Substitutions in a minibinder against a bacterial YdhG-like domain-containing protein

Target sequence: MRPKPPKTPDDYVELQQGWVRHYVEYLREHVQAAAAVTETLMWGHLVYLSDGPVLLIRAEGKRVLFAFWRGKRLQEVAPTLRPVGNYEMATIEIHEGQLPSPAVIESLVSRAVLLNKQLGNPQDVS

Starting binder: MSREEEIIRQLRWLLDFYVERIISDDEGAIEKVMEELSEDEEERRVAYRVLRRKWREYMRRKRRR

Co-folded model of the target and the binder:
């Protein structure tokens, strides 16, 4: 029998251990400091909303995924963003020792929030 | 808009992320992803159908000779 799934962002973070938990806590702090976003637990991980989804943080045992819905437009801020899929998402795959600086996180988040405001909710784009 | 169309609208960018970055060539991970995605049976069923289609397309491209 599997443990009950977390119901809140805090519960999600409390399930994480070791360096992964520290990295999720760090990312969470700087994401929320960068812009007025709504933090939610959605689809099995942390999702941040502002005029639709902006980014997600997903913890796995050996990596943390920091992915942006419009990450293809953010690659000049963080060249480590790897495009994924047929739309505009791109992901930073974070391993131990590879945590982005606060300045990079804040730039990514503030620009991503502005992109949703300017281009609309990614969920509404055909 | 039907419930199915709404679920697809909300998830379609994200499902590519799941296929390529979480599942990749590990077919067994699909069910784990579906269980994490939602506790709602209808949402899981719809997401599974779309995700499996995208996964098969991804695997064909990955295996192309």
């Amino acid at each position: 029998m599997r443990p009950k799934p977390p119901k809140t962002p805090d519960d999600y973070v409390e399930l994480q251990q070791g360096w992964v938990r520290h990295y999720v806590e760090y990312l969470r702090e700087h994401v929320q400091a960068a812009a007025a976003v709504t933090e939610t637990l959605m689809w099995g991980h942390l999702v941040y909303l502002s005029d639709g989804p902006v980014l997600l943080i997903r913890a796995e045992g050996k990596r943390v995924l920091f992915a942006f819905w419009r990450g293809k437009r953010l690659q000049e801020v963080a060249p480590t963003l790897r495009p994924v899929g047929n739309y505009e998402m791109a992901t930073i795959e974070i391993h131990e020792g590879q945590l982005p600086s606060p300045a990079v996180i804040e730039s990514l988040v503030s620009r991503a929030v502005l992109l949703n405001k300017q281009l609309g909710n990614p969920q509404d784009v055909s | 808009m039907s419930r199915e169309e709404e679920i697809i609208r909300q998830l379609r960018w994200l499902l590519d992320f799941y296929v390529e970055r979480i599942i990749s060539d590990d077919e067994g991970a699909i069910e784990k992803v579906m269980e994490e995605l939602s506790e709602d049976e209808e949402e899981r069923r719809v997401a599974y159908r779309v995700l499996r289609r995208k996964w098969r397309e991804y695997m064909r491209r990955k295996r192309r000779r």

All structures and binding effects described here were computed, not measured.

1. Owing to W13Y + D16S, the predicted complex weakened greatly, and no reliable pose emerged. In the binder's first helix, Trp13 had packed against the target's Trp69, Tyr87, Glu88, Met89 and Pro122, while Asp16 hydrogen-bonded to the target's Asn86 backbone. Shrinking either could have been costly.

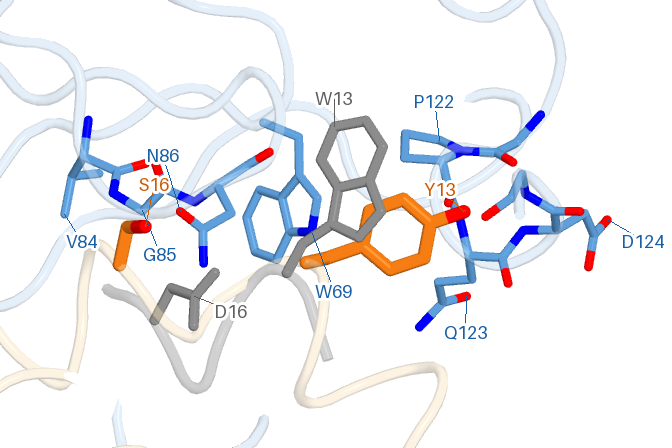
W13Y + D16S laid onto the earlier pose near target Trp69, Asn86 and Pro122, with old side chains gray, new ones orange and target residues blue. These views use one predicted model apiece and draw its polar contacts as dashes; some don't hold up in repeat predictions, and the text doesn't count them.

2. When Q10I + D16E was modeled, the complex was severely destabilized, leaving no trustworthy pose. Gln10, also in the first helix, had rested on the target's Gln123. Glutamate preserved the charge at 16, so perhaps reach mattered, although branched isoleucine could equally have been responsible.

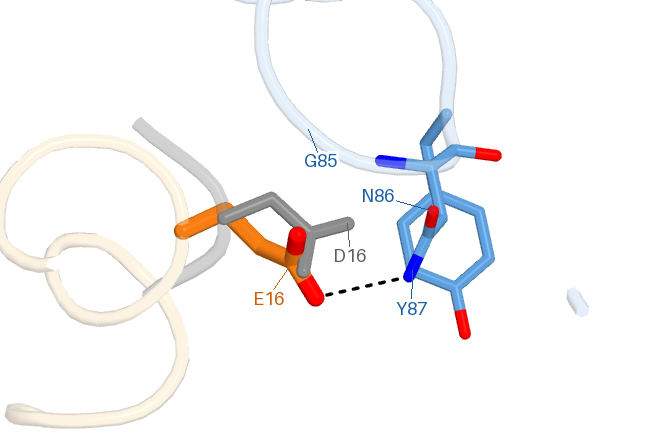
D16E beside target Gly85, Asn86 and Tyr87.

3. With L11M + R21K, the binder was expected to bind worse. In the first helix, Met11 only grazed the target's Trp43, against which leucine had packed. Lys21 traded contact with the target's Val84 for Leu65 and a salt bridge to Glu93, but approached the similarly charged Arg63.

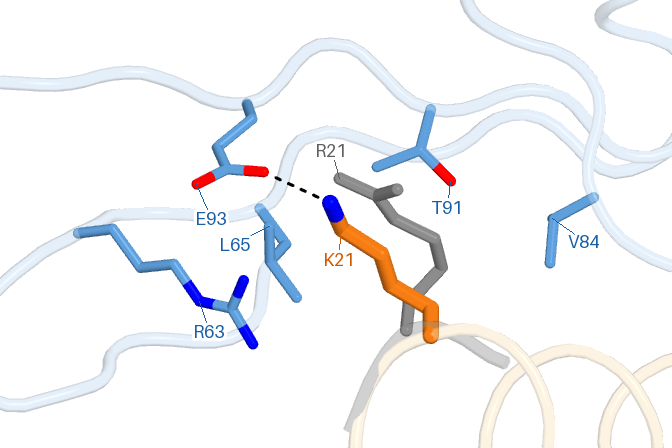
R21K among target Arg63, Leu65, Val84 and Glu93.

4. As for Y18E + E35Q, predicted binding suffered badly, with no dependable pose. First-helix Tyr18 had hydrogen-bonded to the target's His45 and Trp43 backbone, whereas second-helix Glu35 merely brushed the target's Arg2. Losing the tyrosine seemed the likelier cause.

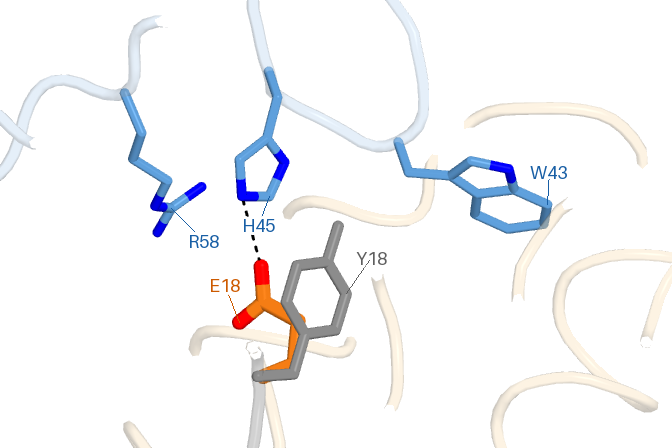
Y18E near target Trp43, His45 and Arg58.

5. Owing to Q10A + I22V, the predicted complex strengthened, and this design became the running best. Ala10 kept the backbone hydrogen bond to the target's Gln123 without glutamine's packing, and Val22, further along the helix, still lay against the target's Arg58. Binder Trp13 lost its hydrogen bond to the target's Pro122 backbone. Alanine favors helices, but the contacts themselves did not explain the gain.

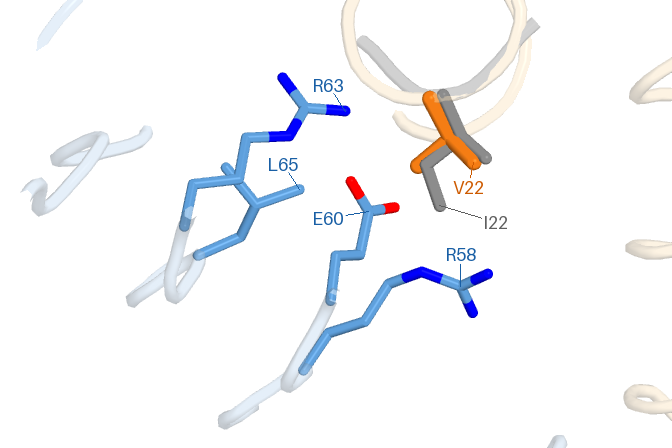
I22V near target Arg58, Glu60 and Arg63.

6. When A10S + E43M was modeled, binding was essentially unaffected, and neither substitution was kept. Ser10 retained the backbone hydrogen bond to the target's Gln123 and added packing there. In the third helix, Met43 gave up glutamate's marginal contact with the target's Trp43.

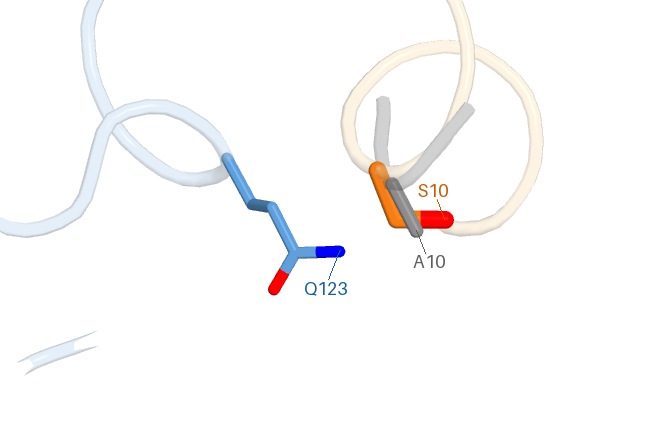
A10S beside target Gln123.

7. With L37F + R65Q, the binder was expected to bind better, making this the running best. Second-helix Phe37 packed against the target's Trp43 as leucine had, plausibly gaining from ring-to-ring contact. The binder's terminal residue 65 made no lasting contact either way, though its role was not isolated. Elsewhere, binder Ala10 settled against target Gln123 and Trp13 against target Arg70, while binder Arg9 lost hydrogen bonds to the target backbone.

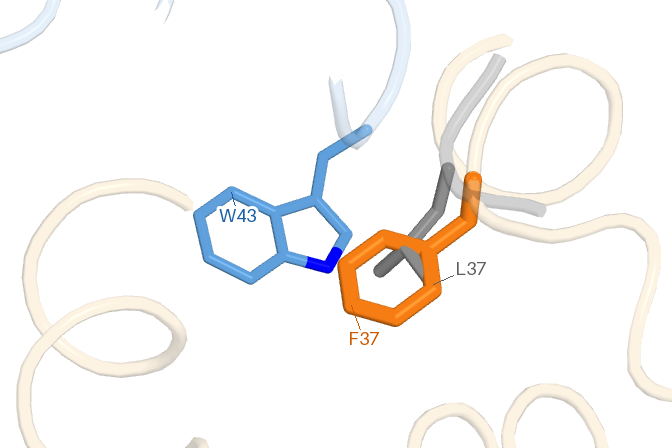
L37F beside target Trp43.

8. As for W13F + K54V, predicted binding suffered greatly. Phe13 kept much of tryptophan's packing but no longer reached the target's Arg70 or Glu88, suggesting that a single ring underfilled the site. Third-helix Val54 lost only lysine's glancing contact with the target's Tyr87.

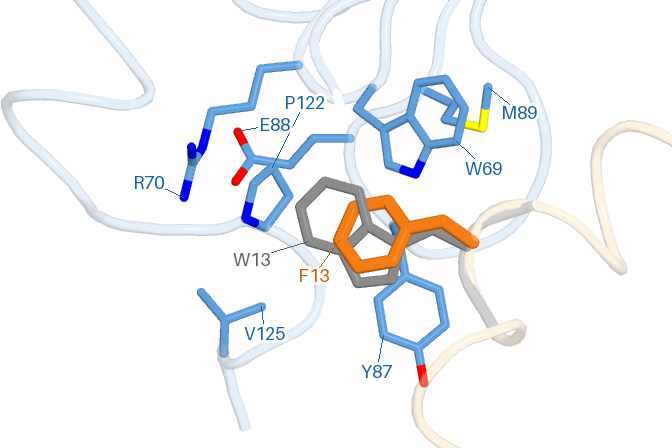
W13F among target Trp69, Arg70, Tyr87, Glu88 and Met89.

9. Owing to L11T + F17R, the predicted complex weakened drastically, and no credible pose was found. First-helix Phe17 had occupied a hydrophobic patch of target Leu56, Leu65, Ala67, Val84 and Met89, probably a poor home for a charge. Threonine also offered less nonpolar surface to the target's Trp43.

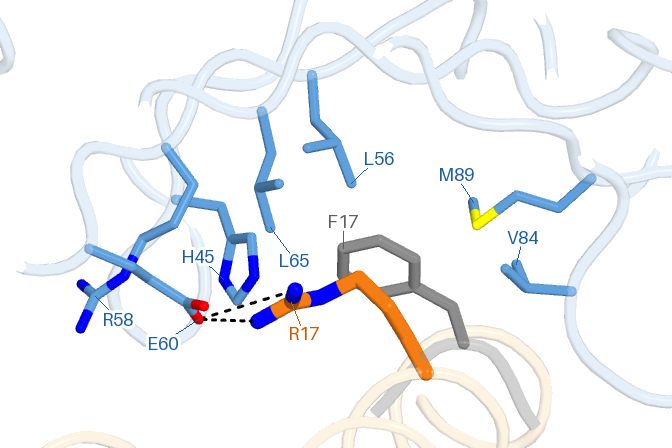
F17R near target Leu56, Leu65, Val84 and Met89.

10. When F17I + Y18H was modeled, the complex was strongly destabilized and the binder shifted. Ile17 held only the target's Leu56 and Met89, apparently too small for the patch. His18 hydrogen-bonded to the target's His45 and Glu60, but lost tyrosine's packing on His45 and its bond to the Trp43 backbone.

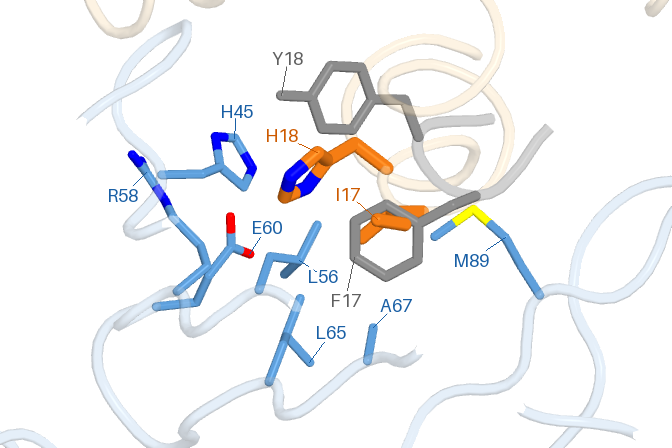
F17I + Y18H near target His45, Leu56, Glu60 and Met89.

11. With L11N + E20W, the binder was expected to bind far worse. Asn11 still touched the target's Trp43 and even hydrogen-bonded to it. First-helix Trp20 lay on the target's Gly85, sacrificing glutamate's hydrogen bond to that backbone and its packing on Val84. Bulk seemed a poor replacement for that polar contact.

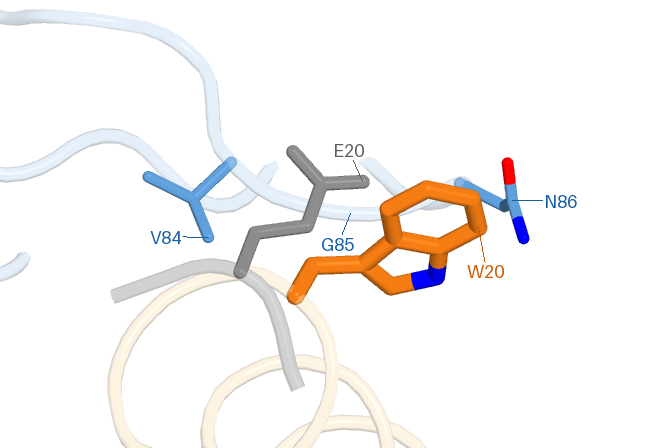
E20W beside target Val84, Gly85 and Asn86.

12. As for L11M + R12D, predicted binding suffered. Met11 again failed to pack against the target's Trp43. Next door, Asp12 stayed on the target's Tyr87 and hydrogen-bonded to it, but lost arginine's bond to the Val125 backbone, presumably lacking both the reach and a donor group.

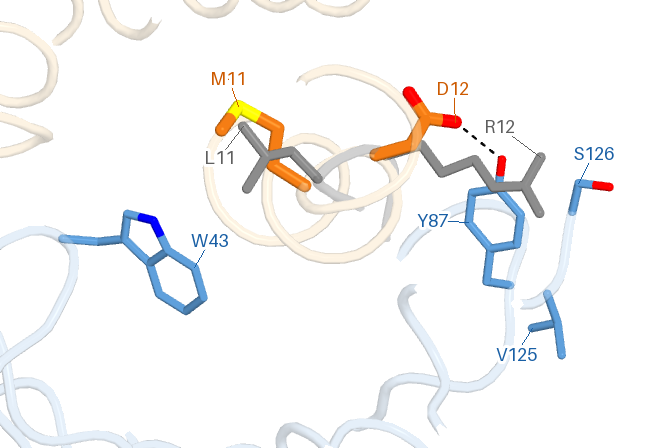
L11M + R12D near target Trp43, Tyr87 and Val125.

13. Owing to F37Y + E39D, the predicted complex weakened sharply. Tyr37 still packed against the target's Trp43, but binder Leu11 no longer did. Asp39, in the following loop, lost a faint contact with the target's Lys7. The added hydroxyl may have disturbed local packing, though these small changes hardly explained so large a drop.

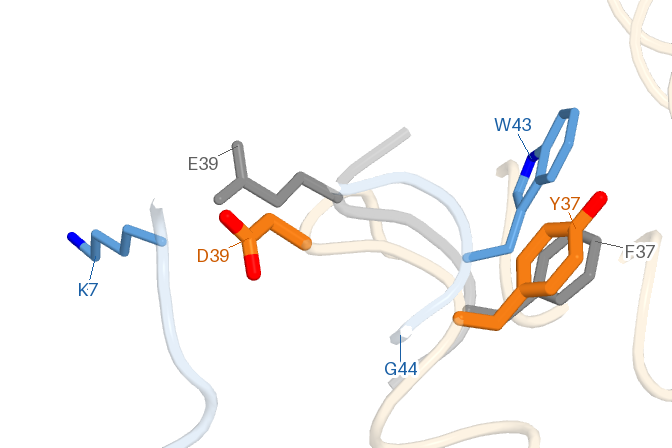
F37Y + E39D near target Lys7, Trp43 and Gly44.

14. When E20A + E43D was modeled, the complex was heavily destabilized, with no convincing pose. Alanine could not supply Glu20's side-chain hydrogen bond to the target's Gly85 backbone. This seemed the likelier problem, since binder Glu43 had scarcely met the target and had been replaced harmlessly in design 6.

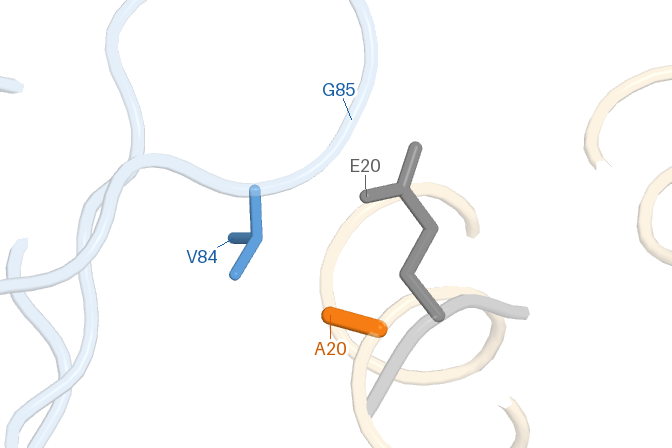
E20A beside target Val84 and Gly85.

15. With R9N + R12G, the binder was expected to bind much worse. First-helix Asn9 packed against the target's Ser126, where arginine had only skimmed the neighboring residues. Gly12 lost the bond to the target's Val125 backbone and most contact with Tyr87, and its flexibility may also have loosened the helix.

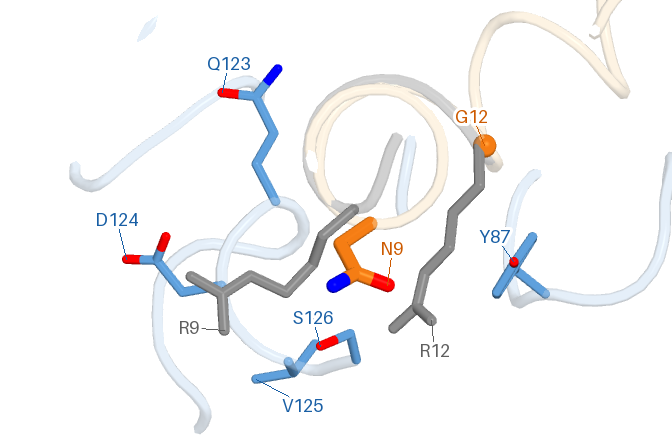
R9N + R12G near target Tyr87, Val125 and Ser126.

16. As for L11Y + L14M, predicted binding suffered severely. Both new side chains reached the target's Met42, and Tyr11 stayed on Trp43. However, first-helix Met14 no longer bridged the target's Trp43 and Trp69, keeping only the latter, and binder Trp13 lost target Arg70 and Val125. The new contacts apparently came at the expense of the existing fit.

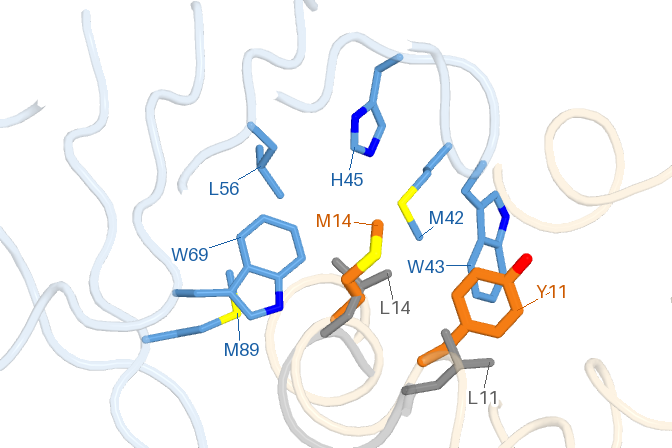
L11Y + L14M near target Met42, Trp43 and Trp69.

17. Owing to L14V + D16L, the predicted complex weakened greatly. Val14 still touched both target tryptophans, though valine is smaller and less suited to a helix. Leu16 kept the target's Tyr87 but lost Gly85 and the hydrogen bond to the Asn86 backbone, which a hydrocarbon side chain cannot make.

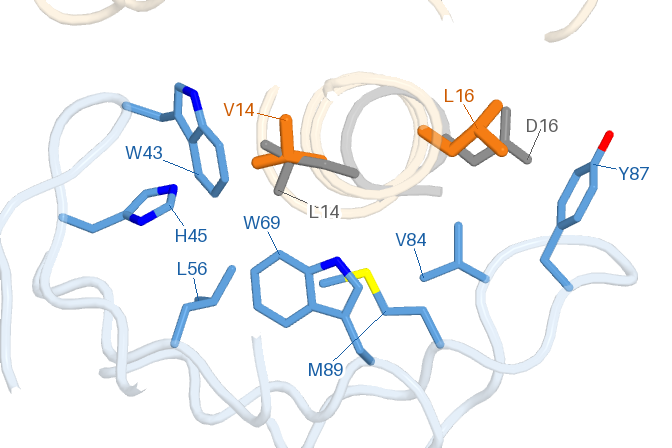
L14V + D16L near target Trp43, Trp69 and Tyr87.

18. When W13L + R21Q was modeled, the complex was destabilized. Leu13 retained only the target's Trp69, Tyr87 and Pro122. Gln21 lost the target's Pro83 and Val84 but hydrogen-bonded to Thr91 and removed a positive charge near Arg82. That might have cushioned the drop, which was milder than with tyrosine or phenylalanine at 13, but the differing partner substitutions prevented a clean comparison.

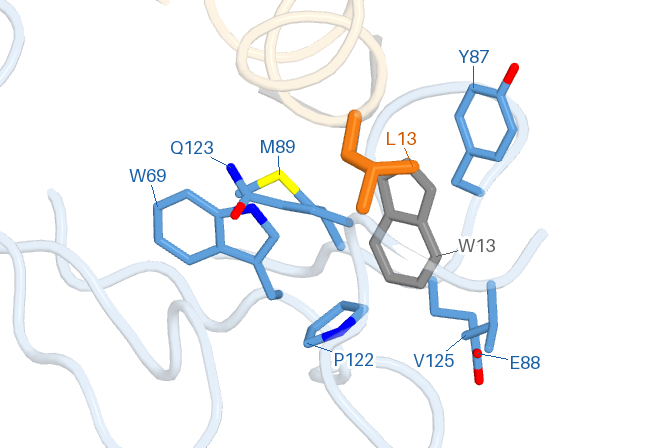
W13L among target Trp69, Tyr87, Met89 and Pro122.

The best overall was design 7, carrying Q10A + I22V + L37F + R65Q and predicted to bind far better than the starting binder, with a confidently modeled interface.

Final binder: MSREEEIIRALRWLLDFYVERVISDDEGAIEKVMEEFSEDEEERRVAYRVLRRKWREYMRRKRRQ

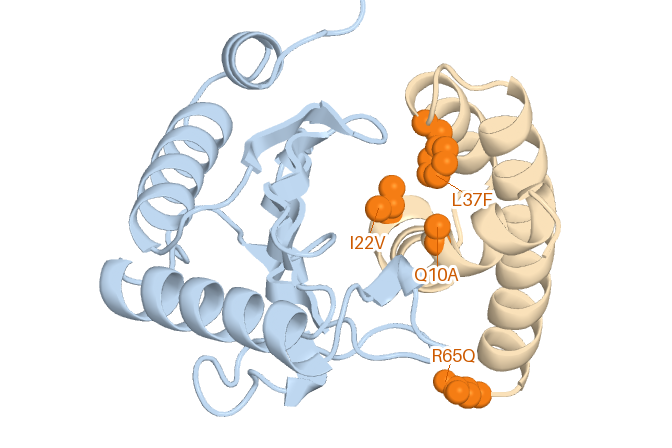
The final complex, with the target pale blue, the binder pale orange and the side chains that differ from the start as orange spheres.

Because substitutions came in pairs, the preferences at individual positions remain inferences. The predictions favor an interface carried by the binder's first helix, with tryptophan at 13 spanning the target's Trp69, Tyr87, Met89 and Pro122, and phenylalanine at 17 covering the patch around Leu56 and Leu65. Around the target's Trp43, they favor leucines at 11 and 14 and phenylalanine at 37.

The favored polar residues largely engage exposed target backbone: binder Arg12 with Val125, Asp16 with Asn86, Tyr18 with Trp43 (and also with His45), Glu20 with Gly85, and Arg21 with Pro83. The binder's Glu36 adds a backbone-to-backbone bond with the target's Gly44. Smaller side chains suit the edges, with alanine or serine at 10 and valine at 22.

The predictions argue against shrinking the aromatic anchors, placing charge at 17, adding a hydroxyl at 37, or altering the reach and polarity of the side chains that bind the target's backbone.